A tyrosine on a beta strand, with an arginine on either side, marks this site on the polynucleotide kinase PNKP phosphatase domain-containing protein. The starting design was an 86-residue minibinder.

Target sequence: MNRKYIYIFDLDGTLSDGTHRLHLLPKKDLHLTESWTAFNMAAGDDAPIEDTIAVLNALSSGNRVIIILTGRSDEARSITQKWLSDHGVQYDYLIMRRASDNRKDTVIKEEELRKIGLDRIVAAWDDSPNVIAHFRSLGITTYQVCDYGDNLQDHLKSHGVDK

Starting binder: MSEDLSIEELEEIIRRAQEFLEKEEELTEAEKEERNRYNGLLLDVMVDNGGPFEKPEEHPAGGDTSDAVINDAILVTEEVIERRRQ

Computed backbone of the complex, before any changes:
Amino acid sequence: MNRKYIYIFDLDGTLSDGTHRLHLLPKKDLHLTESWTAFNMAAGDDAPIEDTIAVLNALSSGNRVIIILTGRSDEARSITQKWLSDHGVQYDYLIMRRASDNRKDTVIKEEELRKIGLDRIVAAWDDSPNVIAHFRSLGITTYQVCDYGDNLQDHLKSHGVDK
Amino acid sequence: MSEDLSIEELEEIIRRAQEFLEKEEELTEAEKEERNRYNGLLLDVMVDNGGPFEKPEEHPAGGDTSDAVINDAILVTEEVIERRRQ
């Protein structure tokens, strides 16, 4: 039996609610991480998604490794760390997109998970249908936090907030 | 279990993981598979010894958080080796 002790949580749309900053979404060059700077740097005022934070906190222990894995650019690392601390999120590691990395969320997240070891992952929580489908294709049990359905507005959140 | 690994095996695992952390070139698929094996053994040691309870105030890898996970596992493994040698 494989040793499983790693728990993966997305950030935007899973632990934090960024609907207050949707007006800052890039209008051009959505594939470039730098286009998202205004959106990402406004994350400090996000509302918490209390139910998901409660699940994360219930898992926190010395025998489990809780990793927040996000497509949010690490230019917002300090803001993100403060937000997590302010809302009492009991995570062990925060893995963010490098500011210079323009690849899709699925590519970046898979790369980091393979470095850590797919066989050691118990489950992941995410709200992005594309990420969820991709994680499941890798054999990772994945819980969907929020289902936006086929709402056309959701496709406009394609890089760091893609649903 | 990580308790079955000798001091010599743990030292080799650390050395190999550090080599991969320091490599600037793109890893081959075979190298990635080997890196992932050593990383997994280090993570097993960290979890067996109470997880990352003494996390660094700042991660030592200069901004790569996945590297910070592995570096923490190396530090815990080094502490295990030190305790076994006493």

The binder's second helix lay across that tyrosine, target Tyr5, and its neighbors Arg3 and Arg120. A loop and the third helix covered target Tyr93, Ile95, Glu112 and Lys115. All structures and binding effects here were computed, not measured. Each trial edited the working design, the best so far, and edits were carried forward only where stated.

## Trial 1: positions 41 and 44

In p.Leu41Ala/p.Asp44Ser, both sites were on the second helix. Leu41 grazed target Arg120, while Asp44 formed a salt bridge with it and hydrogen-bonded to target Tyr5. The predicted change in binding was a large decrease. No reliable pose emerged, perhaps because serine is too short and lacks the charge to replace aspartate.

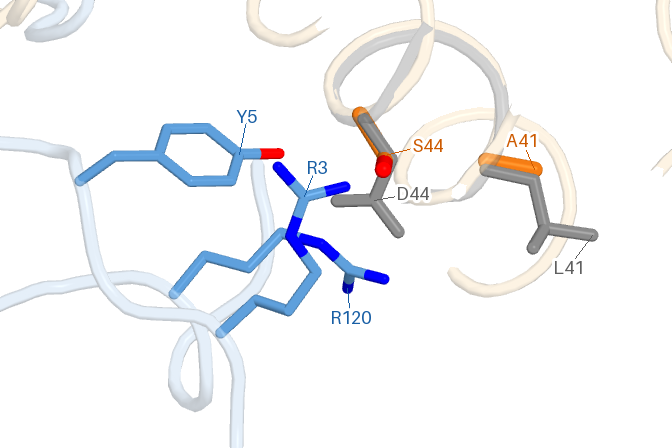
p.Leu41Ala/p.Asp44Ser overlaid on the earlier pose near target Arg3, Tyr5 and Arg120, with old side chains gray, new ones orange and target residues blue. These views use one predicted model apiece and draw its polar contacts as dashes; some don't hold up in repeat predictions, and the text doesn't count them.

## Trial 2: positions 1 and 35

Before p.Met1Asn/p.Arg35Asp, the binder's Met1 brushed target Arg3, and Arg35 rested against the similarly charged target Lys115. Predicted affinity was essentially unaltered. Neither new residue held a steady contact, so reversing the charge earned no salt bridge.

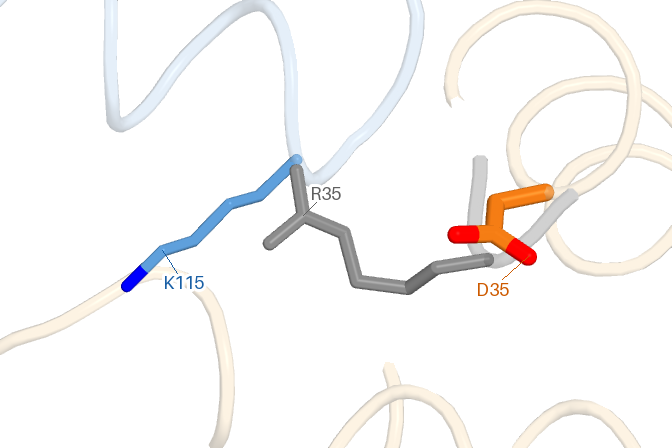
p.Arg35Asp beside target Lys115.

## Trial 3: positions 40 and 46

The pair p.Gly40Leu/p.Met46Leu replaced a glycine whose backbone hydrogen-bonded to target Arg120 and a methionine that skimmed target Tyr93. The modelled effect on binding was strongly negative. The complex could not be placed confidently; leucine may have crowded the close approach that glycine allowed.

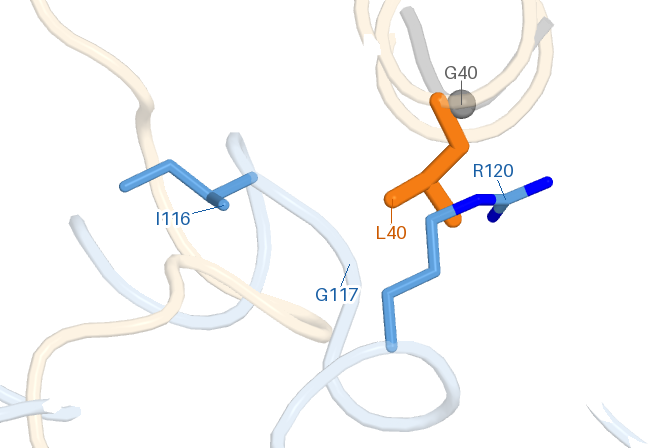
p.Gly40Leu overlaid on the earlier pose near target Ile116, Gly117 and Arg120.

## Trial 4: positions 41 and 70

With p.Leu41Val/p.Ile70Met, the old residues only grazed target Arg120 and Lys115, respectively. Computed binding strength seemed level with the working design. Val41 remained marginal and Met70 found no lasting partner, suggesting that both sites were peripheral.

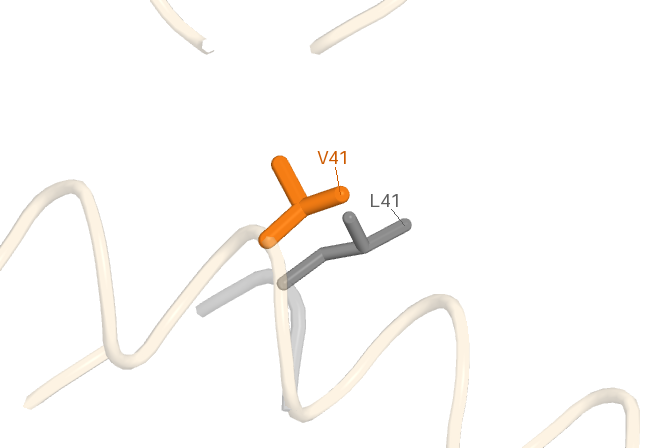
p.Leu41Val, with no target residue close enough to draw.

## Trial 5: positions 47 and 64

The edits p.Val47Tyr/p.Asp64Asn changed a valine nestled against target Tyr5 and Asn63, and a loop aspartate near the similarly negative target Glu112. With both in the sequence, expected affinity was much lower. There was no dependable pose. Removing a repulsion should be benign, which made the bulky tyrosine the likelier culprit.

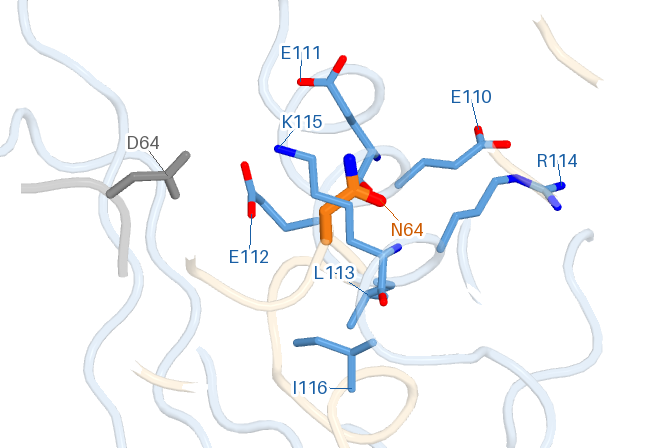
p.Asp64Asn overlaid on the earlier pose near target Glu112 and Lys115.

## Trial 6: positions 35 and 47

In p.Arg35Gln/p.Val47Tyr, the same tyrosine substitution by target Tyr5 and Asn63 accompanied removal of the arginine leaning on target Lys115. Against this target, the pair was predicted to be highly unfavorable. Again no pose was trustworthy. Since position 35 had tolerated aspartate, the ring at 47 was probably too large.

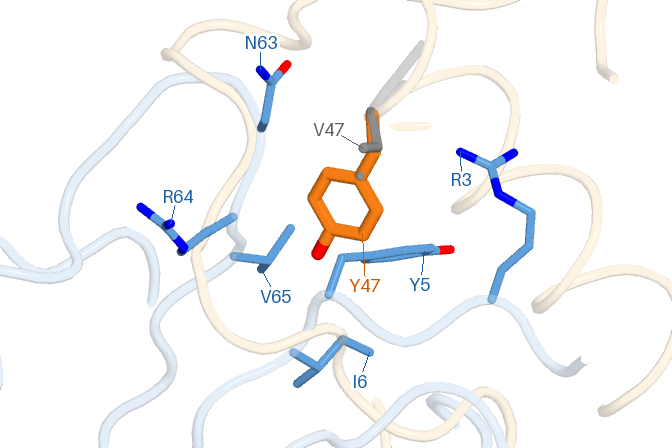
p.Val47Tyr overlaid on the earlier pose near target Arg3, Tyr5 and Asn63.

## Trial 7: positions 65 and 69

Before p.Thr65Ser/p.Val69Leu, the loop's Thr65 sat against target Ile95, and Val69 of the third helix against target Tyr93. The prediction showed no real change in binding. Leu69 added target Ile116, but Ser65 made only glancing contacts and binder Gly51 lost its backbone hydrogen bond to target Gly62. Gains and losses may have cancelled.

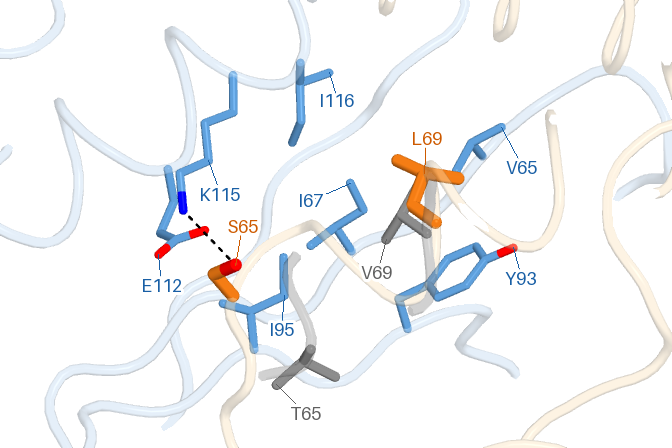
p.Thr65Ser/p.Val69Leu near target Tyr93, Ile95 and Ile116.

## Trial 8: positions 65 and 66

The pair p.Thr65Trp/p.Ser66Ile replaced the threonine on target Ile95 and a serine that hydrogen-bonded to target Glu112 and touched Lys115. Predicted affinity was compromised. Trp65 reached target Ile95, Ile116 and Glu112, but Ile66 could not keep serine's hydrogen bond, and binder Asn39 lost its own to the backbone of target Lys115. The added bulk may have displaced the second helix.

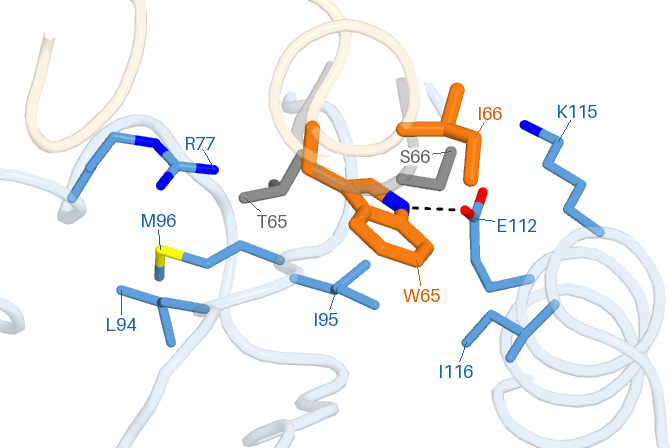
p.Thr65Trp/p.Ser66Ile near target Ile95, Glu112, Lys115 and Ile116.

## Trial 9: positions 47 and 69

With p.Val47Leu/p.Val69Met, two valines were lengthened, one on target Tyr5 and Asn63, the other on target Tyr93. The computed effect on binding was negative. Leu47 gained target Arg3, and Met69 gained target Ile67 and Ile116, yet binder Asn39 and Gly51 lost their hydrogen bonds to the target backbone. Extra reach seemingly came at the expense of fit.

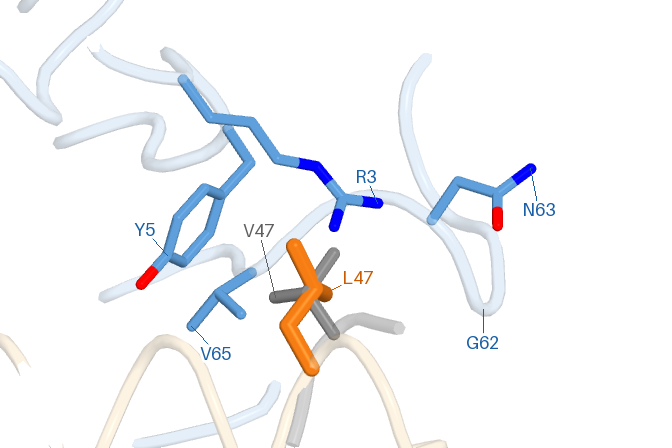
p.Val47Leu near target Arg3, Tyr5 and Asn63.

## Trial 10: positions 44 and 50

The edits p.Asp44Phe/p.Gly50Glu altered the aspartate linking target Tyr5 and Arg120, and a loop glycine just reaching target Gly62. Modelled binding looked far weaker than for the working design. No convincing pose remained, plausibly because phenylalanine offers neither charge nor side-chain hydrogen bonds.

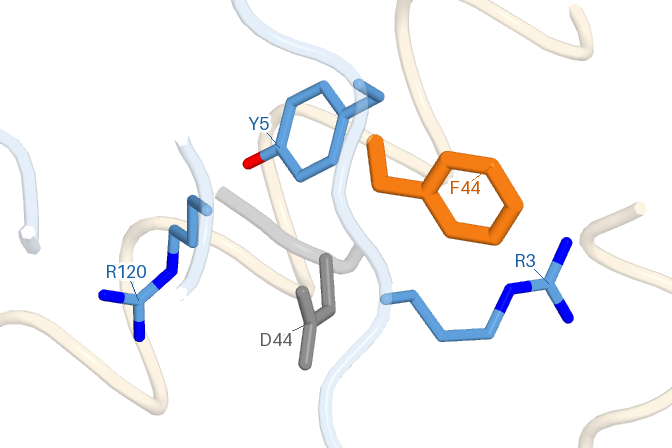
p.Asp44Phe near target Arg3, Tyr5 and Arg120.

## Trial 11: positions 43 and 48

Before p.Leu43Phe/p.Asp48Asn, Leu43 lay against target Tyr5 and Ile116, and Asp48 formed a salt bridge with target Arg3. Once both edits were in, expected affinity fell sharply. Phe43 kept those partners and added target Ile6, while neutral Asn48 scarcely reached Arg3. The lost charge, crowding by the ring, or both could have been responsible.

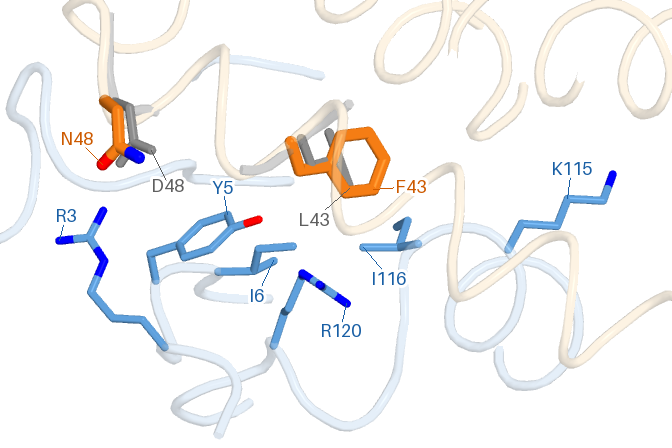
p.Leu43Phe/p.Asp48Asn near target Arg3, Tyr5, Ile6 and Ile116.

## Trial 12: positions 64 and 69

In p.Asp64Ser/p.Val69Ile, the old residues were the aspartate near target Glu112 and the valine on target Tyr93. The pair was predicted to be favorable and entered the working design. Ser64 hydrogen-bonded to target Asp74 and paired backbone to backbone with target Met96, while Ile69 spread across target Ile67, Tyr93 and Ile95. Shedding a negative charge probably let the loop settle between acidic residues, and isoleucine may have filled the greasy patch better; neither edit was tested alone.

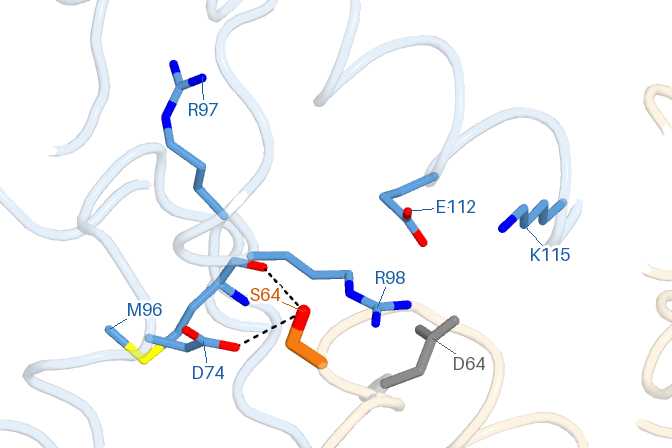
p.Asp64Ser near target Asp74, Met96 and Glu112.

## Trial 13: positions 39 and 48

The pair p.Asn39Ser/p.Asp48Met replaced the asparagine hydrogen-bonded to the backbone of target Lys115 and the aspartate paired with target Arg3. The computed change in binding was a decrease. Ser39, presumably too short, merely brushed Lys115, and uncharged Met48 held no steady contact.

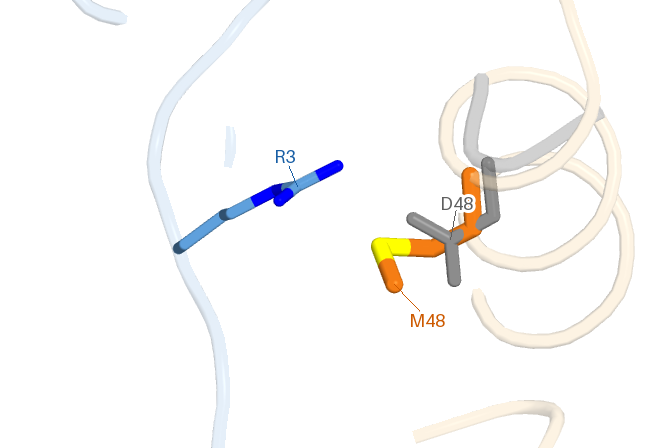
p.Asp48Met beside target Arg3.

## Trial 14: positions 44 and 69

With p.Asp44Tyr/p.Ile69Trp, aromatics replaced the aspartate at target Tyr5 and Arg120 and the isoleucine on target Ile67, Tyr93 and Ile95. Predicted affinity was severely compromised. No pose could be trusted. Losing aspartate again might have sufficed, so tryptophan's share was unclear.

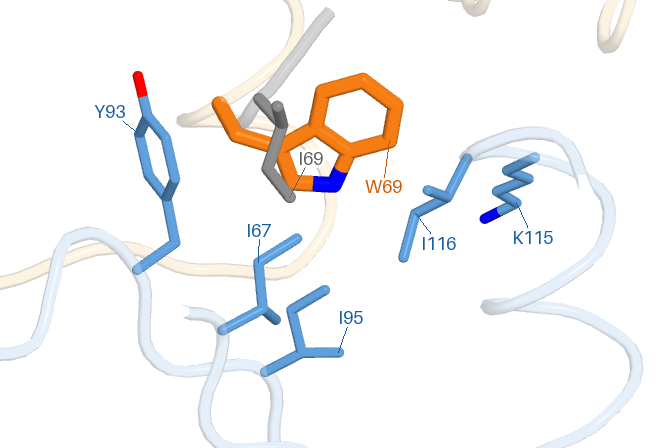
p.Ile69Trp near target Ile67, Tyr93 and Ile95.

## Trial 15: positions 40 and 44

The edits p.Gly40Ala/p.Asp44Asn made small changes to the glycine bonded to target Arg120 and the aspartate bridging Arg120 and Tyr5. Their modelled effect on binding was negative. Ala40 touched Arg120 without the backbone hydrogen bond, and Asn44 kept a hydrogen bond to Tyr5 but no salt bridge. Aspartate's shape without its charge seemed insufficient, though alanine may have contributed.

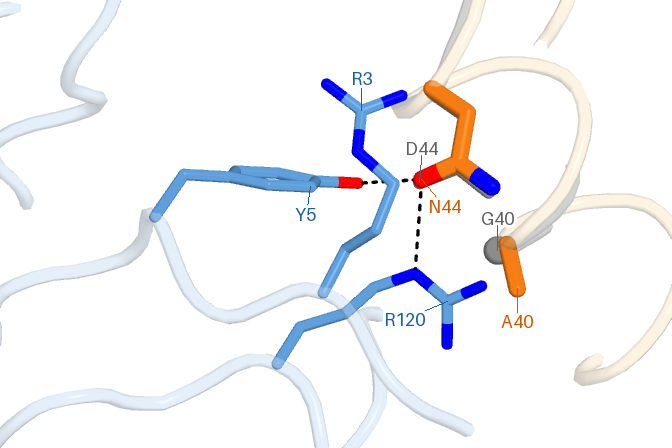
p.Gly40Ala/p.Asp44Asn near target Arg3, Tyr5 and Arg120.

## Trial 16: positions 41 and 57

Before p.Leu41Gly/p.Glu57Leu, Leu41 grazed target Arg120 and the loop's Glu57 grazed target Gln81. Computed binding appeared weaker than for the working design. Gly41 stayed marginal, Leu57 had no steady partner, and binder Pro56 left target Tyr91. These small shifts explained little; glycine may have loosened the helix.

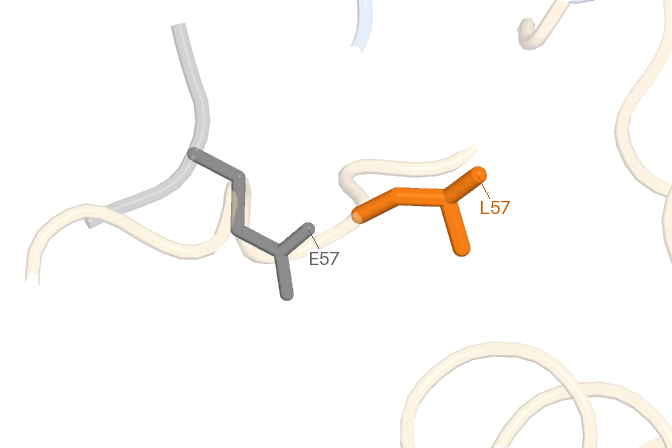
p.Glu57Leu with the old binder overlaid on the new pose and no target residue close enough to draw.

## Trial 17: positions 43 and 53

In p.Leu43Val/p.Phe53Asp, Leu43 had rested on target Tyr5 and Ile116, while the loop's Phe53 had no regular target partner. With these edits in place, expected affinity was higher, and both were kept. Val43 retained Tyr5, binder Ile69 took over target Ile116, and Asp53 still made no steady contact. Binder Asn36 came against target Arg114, while binder Pro52 left target Asp92 and Tyr93. The smaller valine may have let the helices sit more snugly, but the contacts did not settle which edit helped.

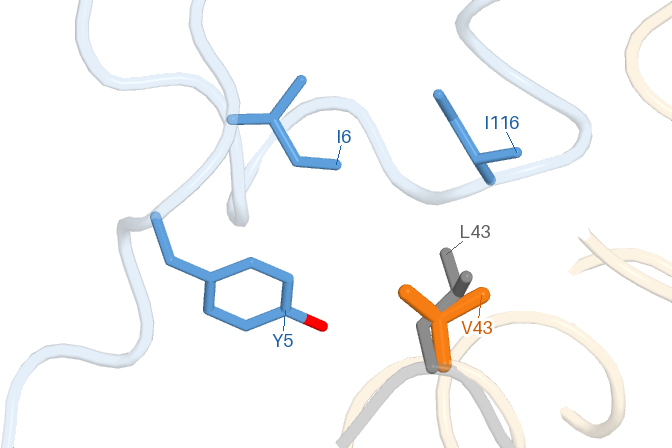
p.Leu43Val near target Tyr5, Ile6 and Ile116.

## The final design

The best design carried p.Leu43Val/p.Phe53Asp/p.Asp64Ser/p.Val69Ile. It was predicted to bind better than the start, with a confidently modelled interface.

Final binder: MSEDLSIEELEEIIRRAQEFLEKEEELTEAEKEERNRYNGLLVDVMVDNGGPDEKPEEHPAGGSTSDAIINDAILVTEEVIERRRQ

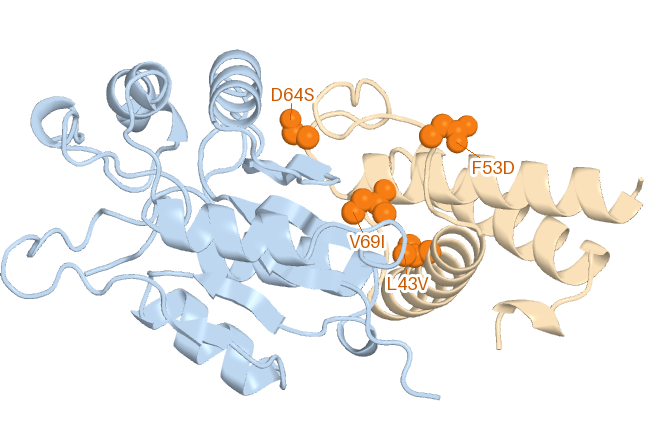
The final complex, with the target pale blue, the binder pale orange and side chains that differ from the start as orange spheres.

Although edits always came in pairs, the predictions favored a consistent pattern. On the second helix, they favored aspartates at binder positions 44 and 48, facing target Arg3 and Arg120, with Asp44 also bonding to target Tyr5. Every variant that neutralized either fared worse. Around them, the preferred residues were glycine at 40, compact valines at 43 and 47 against Tyr5, and asparagine at 39 to reach the backbone of target Lys115.

Across the loop and third helix, the predictions favored a small, neutral, polar residue at 64 near target Asp74, serine at 66 for target Glu112, and isoleucine at 69 on target Ile67, Tyr93 and Ile116. Binder Asp67 paired with target Lys115 and binder Asp72 bonded to target Tyr93, though neither was varied.

The things to avoid, by these predictions, were lost charges opposite the arginines, any side chain at 40, and bulky aromatics at the interface, particularly at 44 and 47. Touching more of the target did not by itself help; close fit with the polar bonds intact was favored.